# Designing a minibinder against an Endozoicomonas abasic site processing protein

The target is an abasic site processing protein from Endozoicomonas, or possibly one domain of it. The site combines loops and strands bearing aromatic, aliphatic and charged side chains, and the binder is a helical protein of 89 residues.

Target sequence: MCGRYTLMTDQIDLGWLGMSQPVINIPSYNVAPGEQVLIIKNNEKGKPEALRVKWGLVPHWLQDFSRAQINARIETAADKPMFRDAIRKRRCLILADGWFDWQKTRGRSQPWYIRPKSSGVFAFAGVWESYPVDDQLSFESCAILTRPAISHITPLTERMPVVLPQKQAADWLGEDYEAVLMHQENPDQVISNLSFYKVGRTVNSVANKGADCVKKLVSTF

Starting binder: SMNFEGDPNGPEQKRLNEMAHEMNQVVMKKHEKLLKRLEEEGDEEKLKKLKKAHRKARRRLVAAHLDNDYKGMPDALADFNKDLGEIGQ

Predicted structure:
Amino acid sequence: MCGRYTLMTDQIDLGWLGMSQPVINIPSYNVAPGEQVLIIKNNEKGKPEALRVKWGLVPHWLQDFSRAQINARIETAADKPMFRDAIRKRRCLILADGWFDWQKTRGRSQPWYIRPKSSGVFAFAGVWESYPVDDQLSFESCAILTRPAISHITPLTERMPVVLPQKQAADWLGEDYEAVLMHQENPDQVISNLSFYKVGRTVNSVANKGADCVKKLVSTF
Amino acid sequence: SMNFEGDPNGPEQKRLNEMAHEMNQVVMKKHEKLLKRLEEEGDEEKLKKLKKAHRKARRRLVAAHLDNDYKGMPDALADFNKDLGEIGQ
């Protein structure tokens, strides 16, 4: 499950998606479920646009929107009623520069900070929905796609977010999204250049948004 | 995943989700109950009042959901209950 990430870059260059102006972001070192998060989607003219949406997908038919979903398993999302329409019609990119996961041992959890070894902002594969509250009010929401963790991080966790390189991110927004689904289901074809290190428990509280959340935990002796 | 120390959803988020569910269920169930009764009675004026009261309560629920802040929902529910009581008289 991907339930925490960072987006600490304040001006994000997405020229490779055809966006001529940088996307402005207020840095956060601890983006959490239920928050307004930065996504990229195609508008009705097929052009990329940035917007902030609630992290917790609420399909248009859901009456109790407290049942929102923060993740969708890539293995099944295309077939599940909760996600299948959004997979086909309302894909998005969730921008990030790293994520957290907790290594579980009996009665204890160790947070780790994980990111591609390449620096900078990357994209998670996601889906979005517009929820009609009534005839005059709606809100947008998203979910992050997850997959089985790659082999060298499986001792930490069983799941990871679907991280997209730039070409796959562009294909995900466009008509070639099924090729991305197929590539991401193969563990041998997923990015194997992740770096990870232990962090302190500051990140455990969603109220802590500062750089201390990603401070490397020094382990000596 | 466990919702204690080290859970990415933490006890704060778990409490928010529980409150959100409770408030959504109360509003939905109270609306459905009175709606069914008023439809059987055929009272169009009261049906219009119920529609307005329900829309107001739903918009307050959405605001709480979007802000991740359900602290005002007990008062919103009390207002909804008052509206329903007046309609049902």

All structures and changes in binding described here come from computer prediction, with nothing measured at the bench. Each change names a binder position.

## The acidic edge and the binder's N-terminal loop

The first design is E5D+G6Y+E12D+R55I. Binder Glu5 and Gly6 graze target Asn204, Glu12 has no steady contact, and Arg55 forms salt bridges with target Asp134 and Asp135 and a hydrogen bond to Gln136. The changes are predicted to weaken binding greatly. The binder shifts, and Ile55 only brushes target Asp134. Lost charge pairing may contribute.

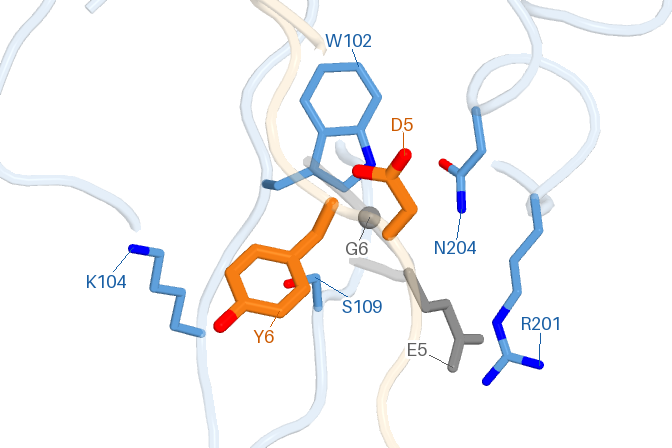
G6Y and E5D near target Trp102, Lys104 and Asn204, with old side chains gray, new ones orange and target residues blue. In every panel, a dashed line is a polar contact in that particular model; some don't hold up in repeat predictions, and the text doesn't count them.

E5Q+E12M+N24M changes binder Glu5 and Glu12 again, along with Asn24, which rests on target Asp64. This design is less likely to bind, by the model. Gln5 grazes target Lys104 and neither methionine finds a steady partner, so the added hydrophobic surface seems to go unused.

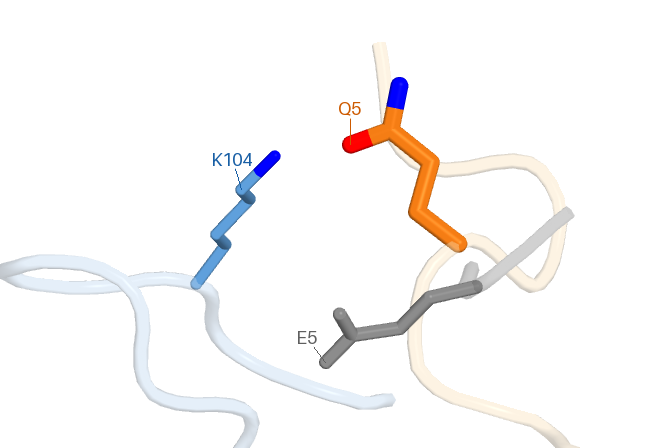
E5Q beside target Lys104, with the old binder overlaid on the new pose.

## The aromatic patch and its rim

F4Y+V62Y+N68S alters binder Phe4, which has no steady contact; Val62, packed against target Phe65, Val133 and Phe139; and Asn68, hydrogen-bonded to target Gly34 and Lys54. Predicted binding weakens sharply, and the model cannot place the binder reliably. Tyrosine may be too large for position 62, and serine too short for position 68.

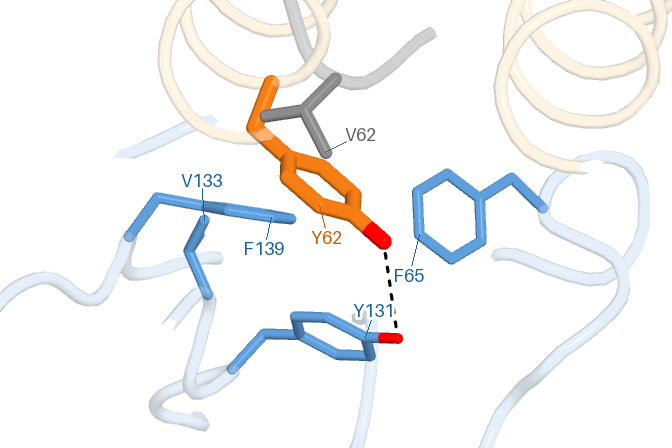
V62Y among target Phe65, Tyr131, Val133 and Phe139.

In N9T+M28I+R55F+R58T, binder Asn9 starts out grazing target Met1, Met28 lies on target Gln63, and Arg55 holds the acidic edge. Binder Arg58 hydrogen-bonds to target Tyr131 and the Gln63 backbone. By the model, the result is far less likely to bind. No dependable pose emerges, perhaps because both arginines' polar links go without compensation.

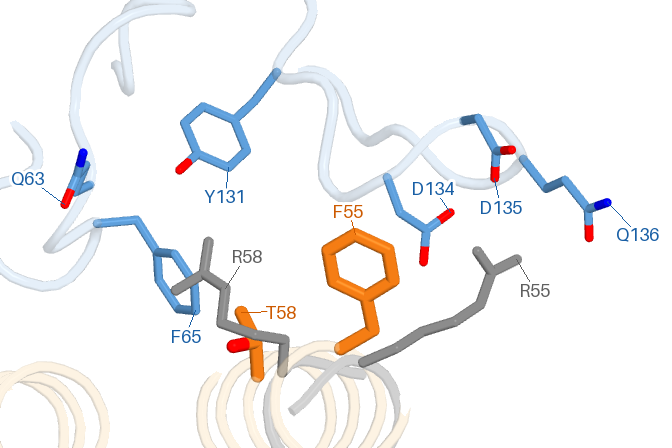
R55F and R58T near target Gln63, Tyr131 and Asp134, overlaid on the earlier pose.

N24H+V62A+H65F revisits binder Asn24, on target Asp64, and Val62, in the patch. It also replaces binder His65, which lies against target Lys54, Phe65 and Phe139. The combination is predicted to strengthen binding and becomes the working design.

The binder's new Phe65 keeps the histidine's contacts, including a backbone hydrogen bond to target Lys54, and adds target Val58 and Ala68. Ala62 still meets target Phe65 and Val133, while His24 hydrogen-bonds to the target Phe65 backbone. A nonpolar ring probably suits this greasy surface, although the three changes cannot be separated.

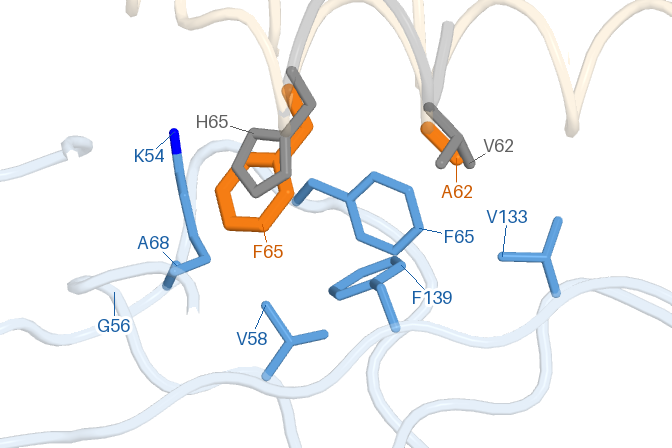
H65F and V62A against target Lys54, Val58, Phe65, Ala68, Val133 and Phe139.

Next is M19E+A20S+E39K+R58M. Binder Met19 and Glu39 have no steady partners, Ala20 skims target Asp64 and Ser66, and Arg58 bonds to target Gln63 and Tyr131. The model rates this design more likely to bind, so all four changes carry forward. Met58 keeps only packing on target Gln63, and in a shifted pose binder His21 reaches target Arg67. The contacts do not clearly explain the gain, but the hydrogen bonds of binder Arg58 appear dispensable.

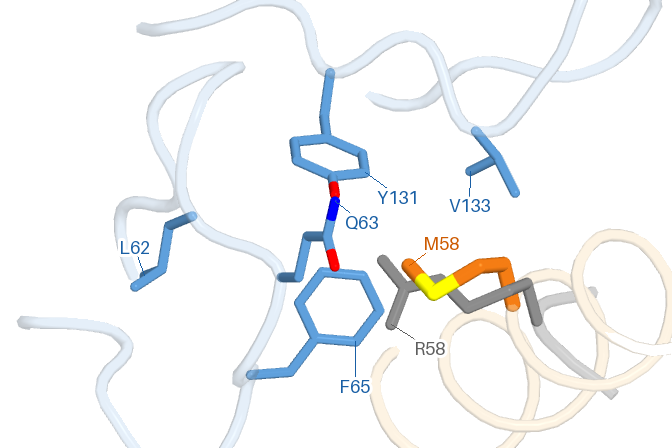
R58M near target Gln63, Phe65 and Tyr131.

S1N+M2L+F4L+L66F changes the binder's tip, where only Phe4 brushes target Asn204, and Leu66, which lies on target Lys54 and Phe139. A large loss of binding is predicted. Phe66 adds target Val58 and Tyr131, but the binder moves and its His24 leaves target Gln63 and Asp64. The ring may gain local packing at the expense of the overall fit.

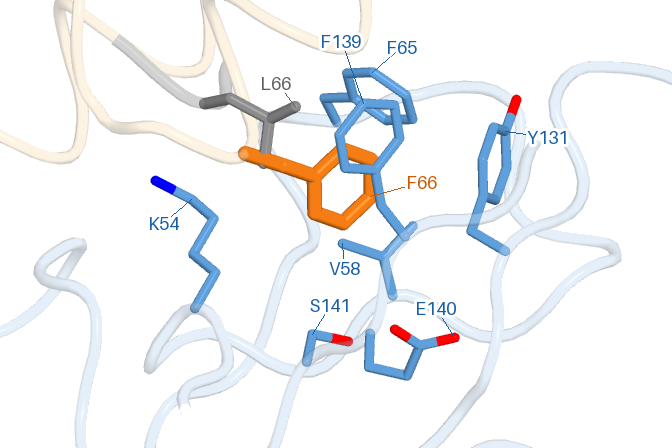
L66F among target Lys54, Val58, Tyr131 and Phe139.

## From the N-terminal loop to the second helix

M2A+F4Y+R55S replaces the uninvolved binder Met2, the lightly touching Phe4 and the salt-bridging Arg55. It is less likely to bind than the working design, by the model. Tyr4 finds target Trp102, and Ser55 touches target Asp134 without a salt bridge. Binder Met58 and Ala62 also lose packing as the pose shifts, which may outweigh the new aromatic contact.

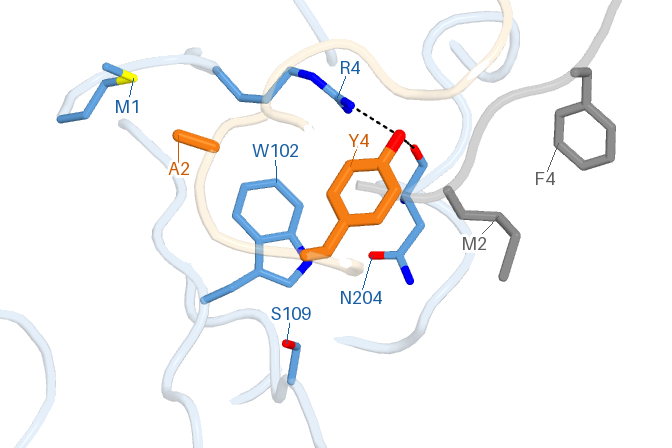
F4Y and M2A near target Met1, Trp102 and Asn204, with the old binder overlaid on the new pose.

Before F4G+P8D+M58F, binder Phe4 and Pro8 only skim target Asn204 and Pro33, respectively, and Met58 packs on target Gln63. These changes strengthen predicted binding and give the new working design.

Phe58 spans target Gln63, Phe65, Tyr131 and Val133, plausibly filling out the patch. Asp8 makes a backbone-to-backbone hydrogen bond with target Asn204, and the binder's Gly6 backbone bonds to target Arg4. Removing a ring and a proline may let the loop settle. Binder Arg55 loses its salt bridges, so they are not essential in this pose.

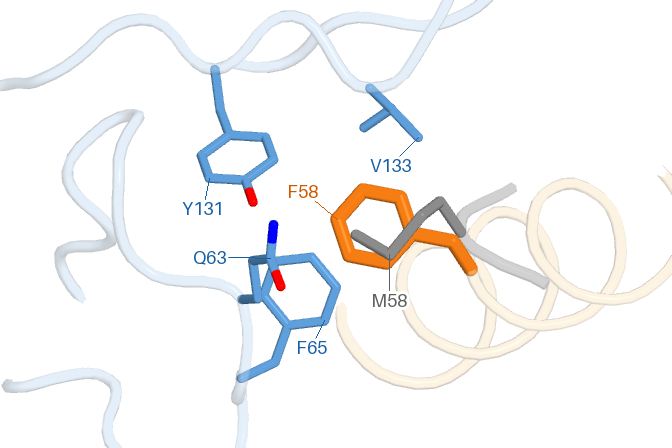
M58F against target Gln63, Phe65, Tyr131 and Val133.

## The 63–67 loop and the surface around target Trp102

S1Y+E5Y+H21A+M73L alters two light contacts, binder Ser1 and Met73, and two firmer ones. Binder Glu5 now packs on target Trp102 and Lys104 and hydrogen-bonds to Ser109, while binder His21 bonds to target Asp64 and lies on Arg67. The model finds this design far less likely to bind. Tyr5 moves to target Trp61, Leu62 and Arg67, the loop's bonds to target Arg4 and Asn204 vanish, and Ala21 merely grazes target Ser66. Two anchors seem to go together.

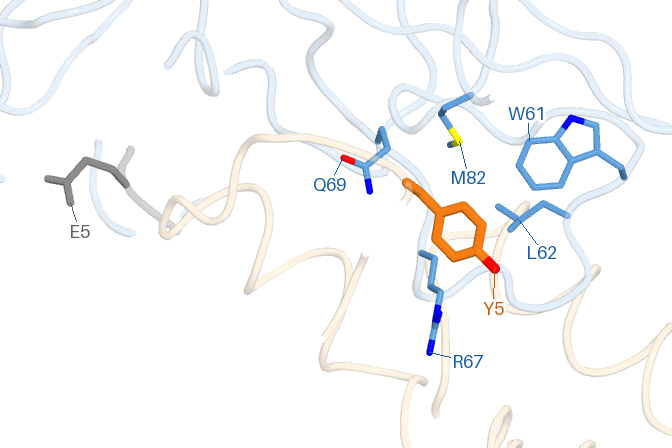
E5Y near target Trp61, Leu62 and Arg67, with the old binder overlaid on the new pose.

E5Y+S20G+H21Y changes the same two anchors, plus binder Ser20, which skims target Ser66. Binding is again predicted to weaken greatly. Tyr21 keeps the packing on target Arg67 but not the Asp64 bond, and Tyr5 makes only glancing contacts. Glycine may also loosen the first helix.

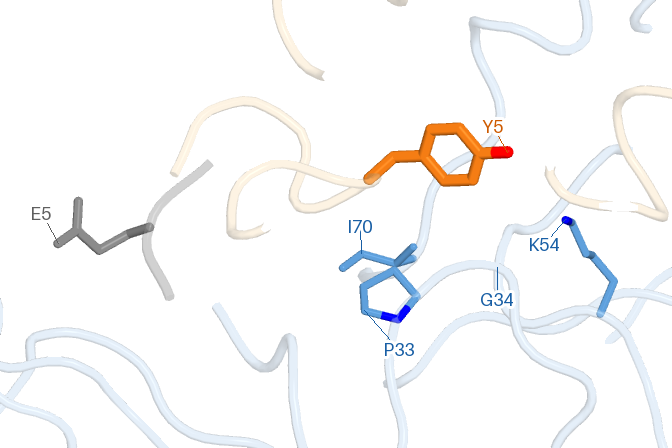
E5Y near target Pro33, Gly34, Lys54 and Ile70, with the old binder overlaid on the new pose.

S1I+H21Q+R59H replaces binder Ser1, near target Met1 and Ile70; His21 once more; and Arg59, which pairs with target Asp134 and packs on Leu137. Predicted binding is essentially unchanged, and the working design stays. Ile1 bonds through its backbone to target Ala68 and Gln69, Gln21 bonds to the target Ser66 backbone, and His59 bonds to target Asp134. One set of polar links apparently substitutes for another.

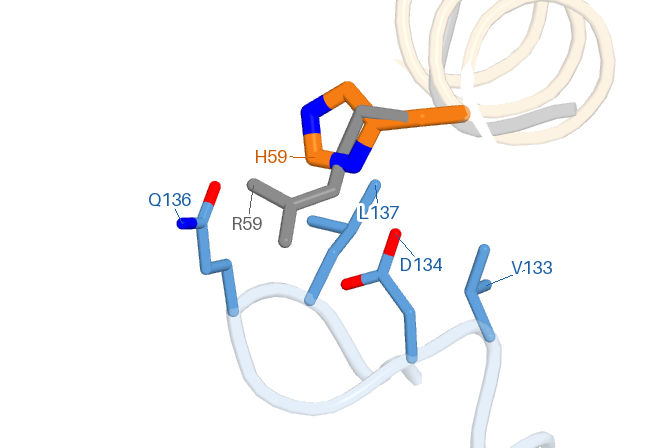
R59H beside target Asp134 and Leu137.

## The second helix and its neighbors

S1M+S20N+F58M changes the lightly touching binder Ser1 and Ser20, and Phe58, which covers target Gln63, Phe65, Tyr131 and Val133. This is predicted to weaken binding. Met58 misses target Val133 and binder Asn17 leaves target Ser66, although the binder's Arg55 salt bridges return. The other replaced positions stay marginal, which supports, without isolating, a preference for phenylalanine at 58.

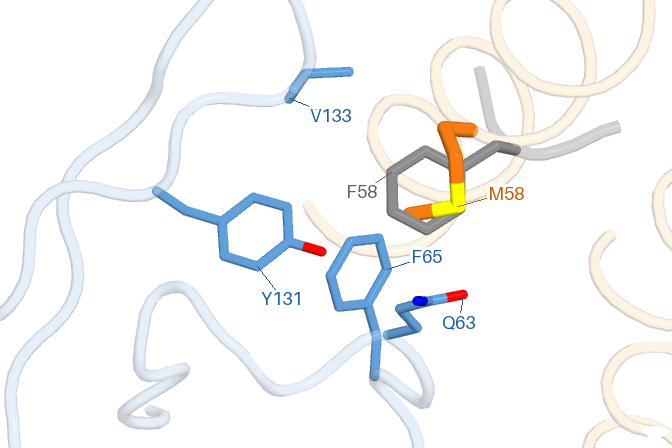
F58M against target Gln63, Phe65, Tyr131 and Val133.

S1A+A62E+L66E changes the binder's first residue, its Ala62, on target Phe65 and Val133, and its Leu66, on target Phe139. The design is much less likely to bind, by the model, which finds no trustworthy placement. The probable cost is stripping water from carboxylates against a hydrophobic surface.

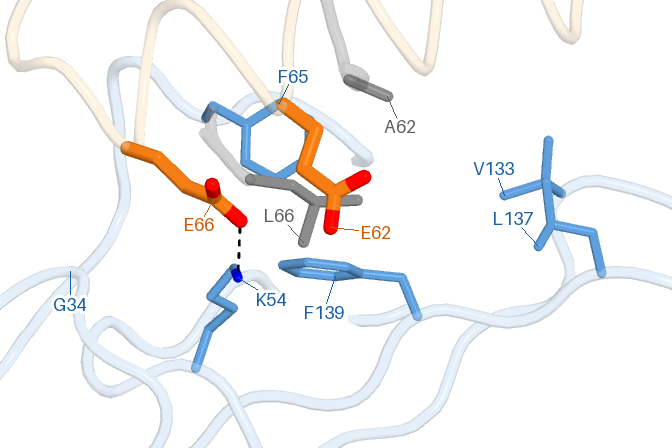
A62E and L66E near target Phe65, Val133 and Phe139.

E5D+R59F+F65A+M73Q replaces binder Glu5 at target Trp102, Arg59 at target Asp134, the binder's Phe65 in the patch, and the peripheral Met73. Predicted binding falls steeply. The binder docks differently, with Phe59 on target Phe65, Tyr131, Val133 and Phe139, while Asp5, Ala65 and Gln73 have no steady contacts. The patch seems to recruit another ring, at the cost of the earlier arrangement.

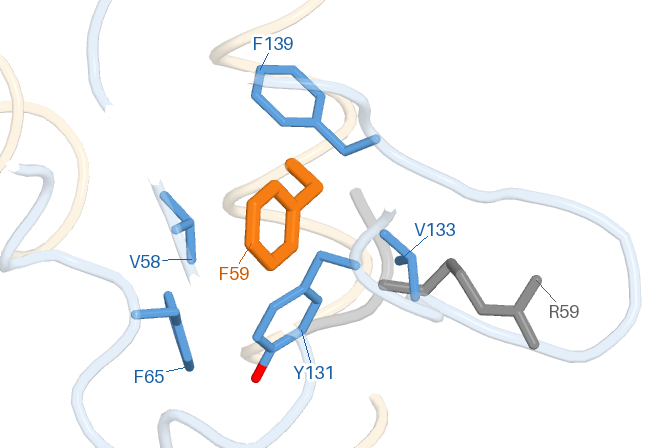
R59F near target Phe65, Tyr131, Val133 and Phe139, with the old binder overlaid on the new pose.

H21Q+H24K+L66I changes binder His21, on target Asp64 and Arg67; His24, on target Gln63 and Asp64; and Leu66, on target Phe139. The model predicts far weaker binding. Lys24 meets target Asp64 and Ser66, Ile66 adds target Leu137, and Gln21 barely reaches target Ser66. The shifted binder loses its bonds to target Arg4 and Asn204. Since H21Q was tolerated in another combination, the other two changes are the likelier causes.

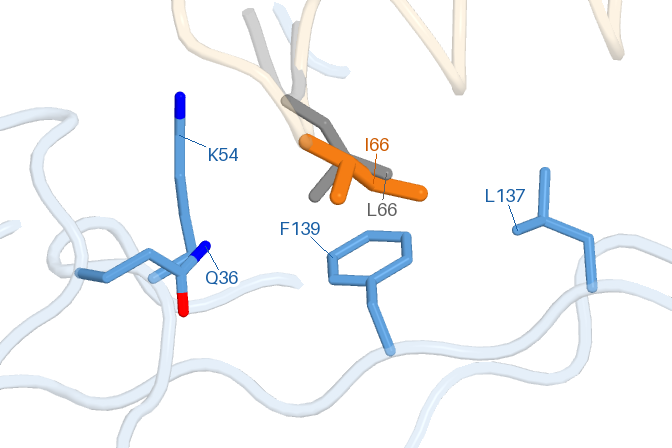
L66I near target Gln36, Leu137 and Phe139.

E5Y+N17H+F58R replaces binder Glu5 at target Trp102, Asn17, which bonds to the target Ser66 backbone, and Phe58 in the patch. This design is less likely to bind, by the model. Tyr5 moves to target Pro33 and His17 only skims target Ser66. Arg58 bonds to the backbone of target Pro132 and Val133, which probably cannot repay the lost aromatic packing and loop contacts.

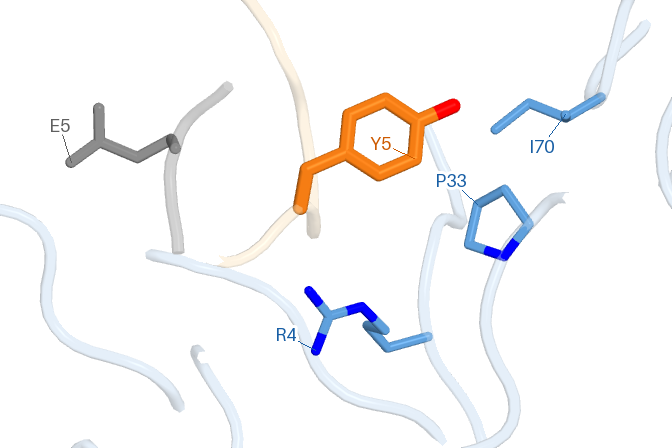
E5Y near target Arg4, Pro33 and Ile70, with the old binder overlaid on the new pose.

## What the target wants

The best design overall is the one reached with F4G+P8D+M58F. Relative to the start it carries F4G+P8D+M19E+A20S+N24H+E39K+R58F+V62A+H65F. It is far more likely to bind, by the model, and its interface is predicted with confidence.

Final binder: SMNGEGDDNGPEQKRLNEESHEMHQVVMKKHEKLLKRLKEEGDEEKLKKLKKAHRKAFRRLAAAFLDNDYKGMPDALADFNKDLGEIGQ

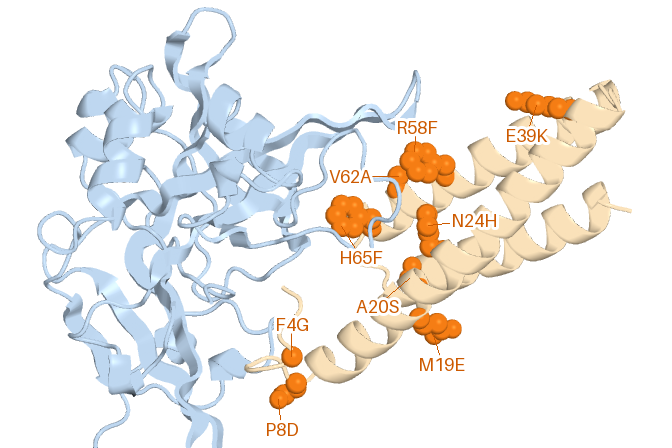
The final complex, with the target pale blue, the binder pale orange and side chains that differ from the start as orange spheres.

No change was tested alone, so these preferences are inferences. The predictions favor a hydrophobic face against target Val58, Phe65, Tyr131, Val133 and Phe139, with phenylalanine at binder positions 58 and 65, a small residue at 62 and leucine at 66.

Around that core, they favor polar partners. Binder Asn17, Glu18, His21 and His24 line the target's 63–67 loop, binder Asn68 bonds to target Gly34 and Lys54, and arginine or possibly histidine at 59 meets target Asp134. The binder's N-terminal loop does best with Gly4 and Asp8, its backbone bonded to target Arg4 and Asn204, and with Glu5 against target Trp102, Lys104 and Ser109.

The predictions argue against acidic residues in the core, a large ring at 62 or 66, and replacing binder Glu5. Designs that replace binder Arg55 also fare worse, although the best design lacks its salt bridges. Above all, they disfavor extra local packing that pulls the binder away from its other anchors.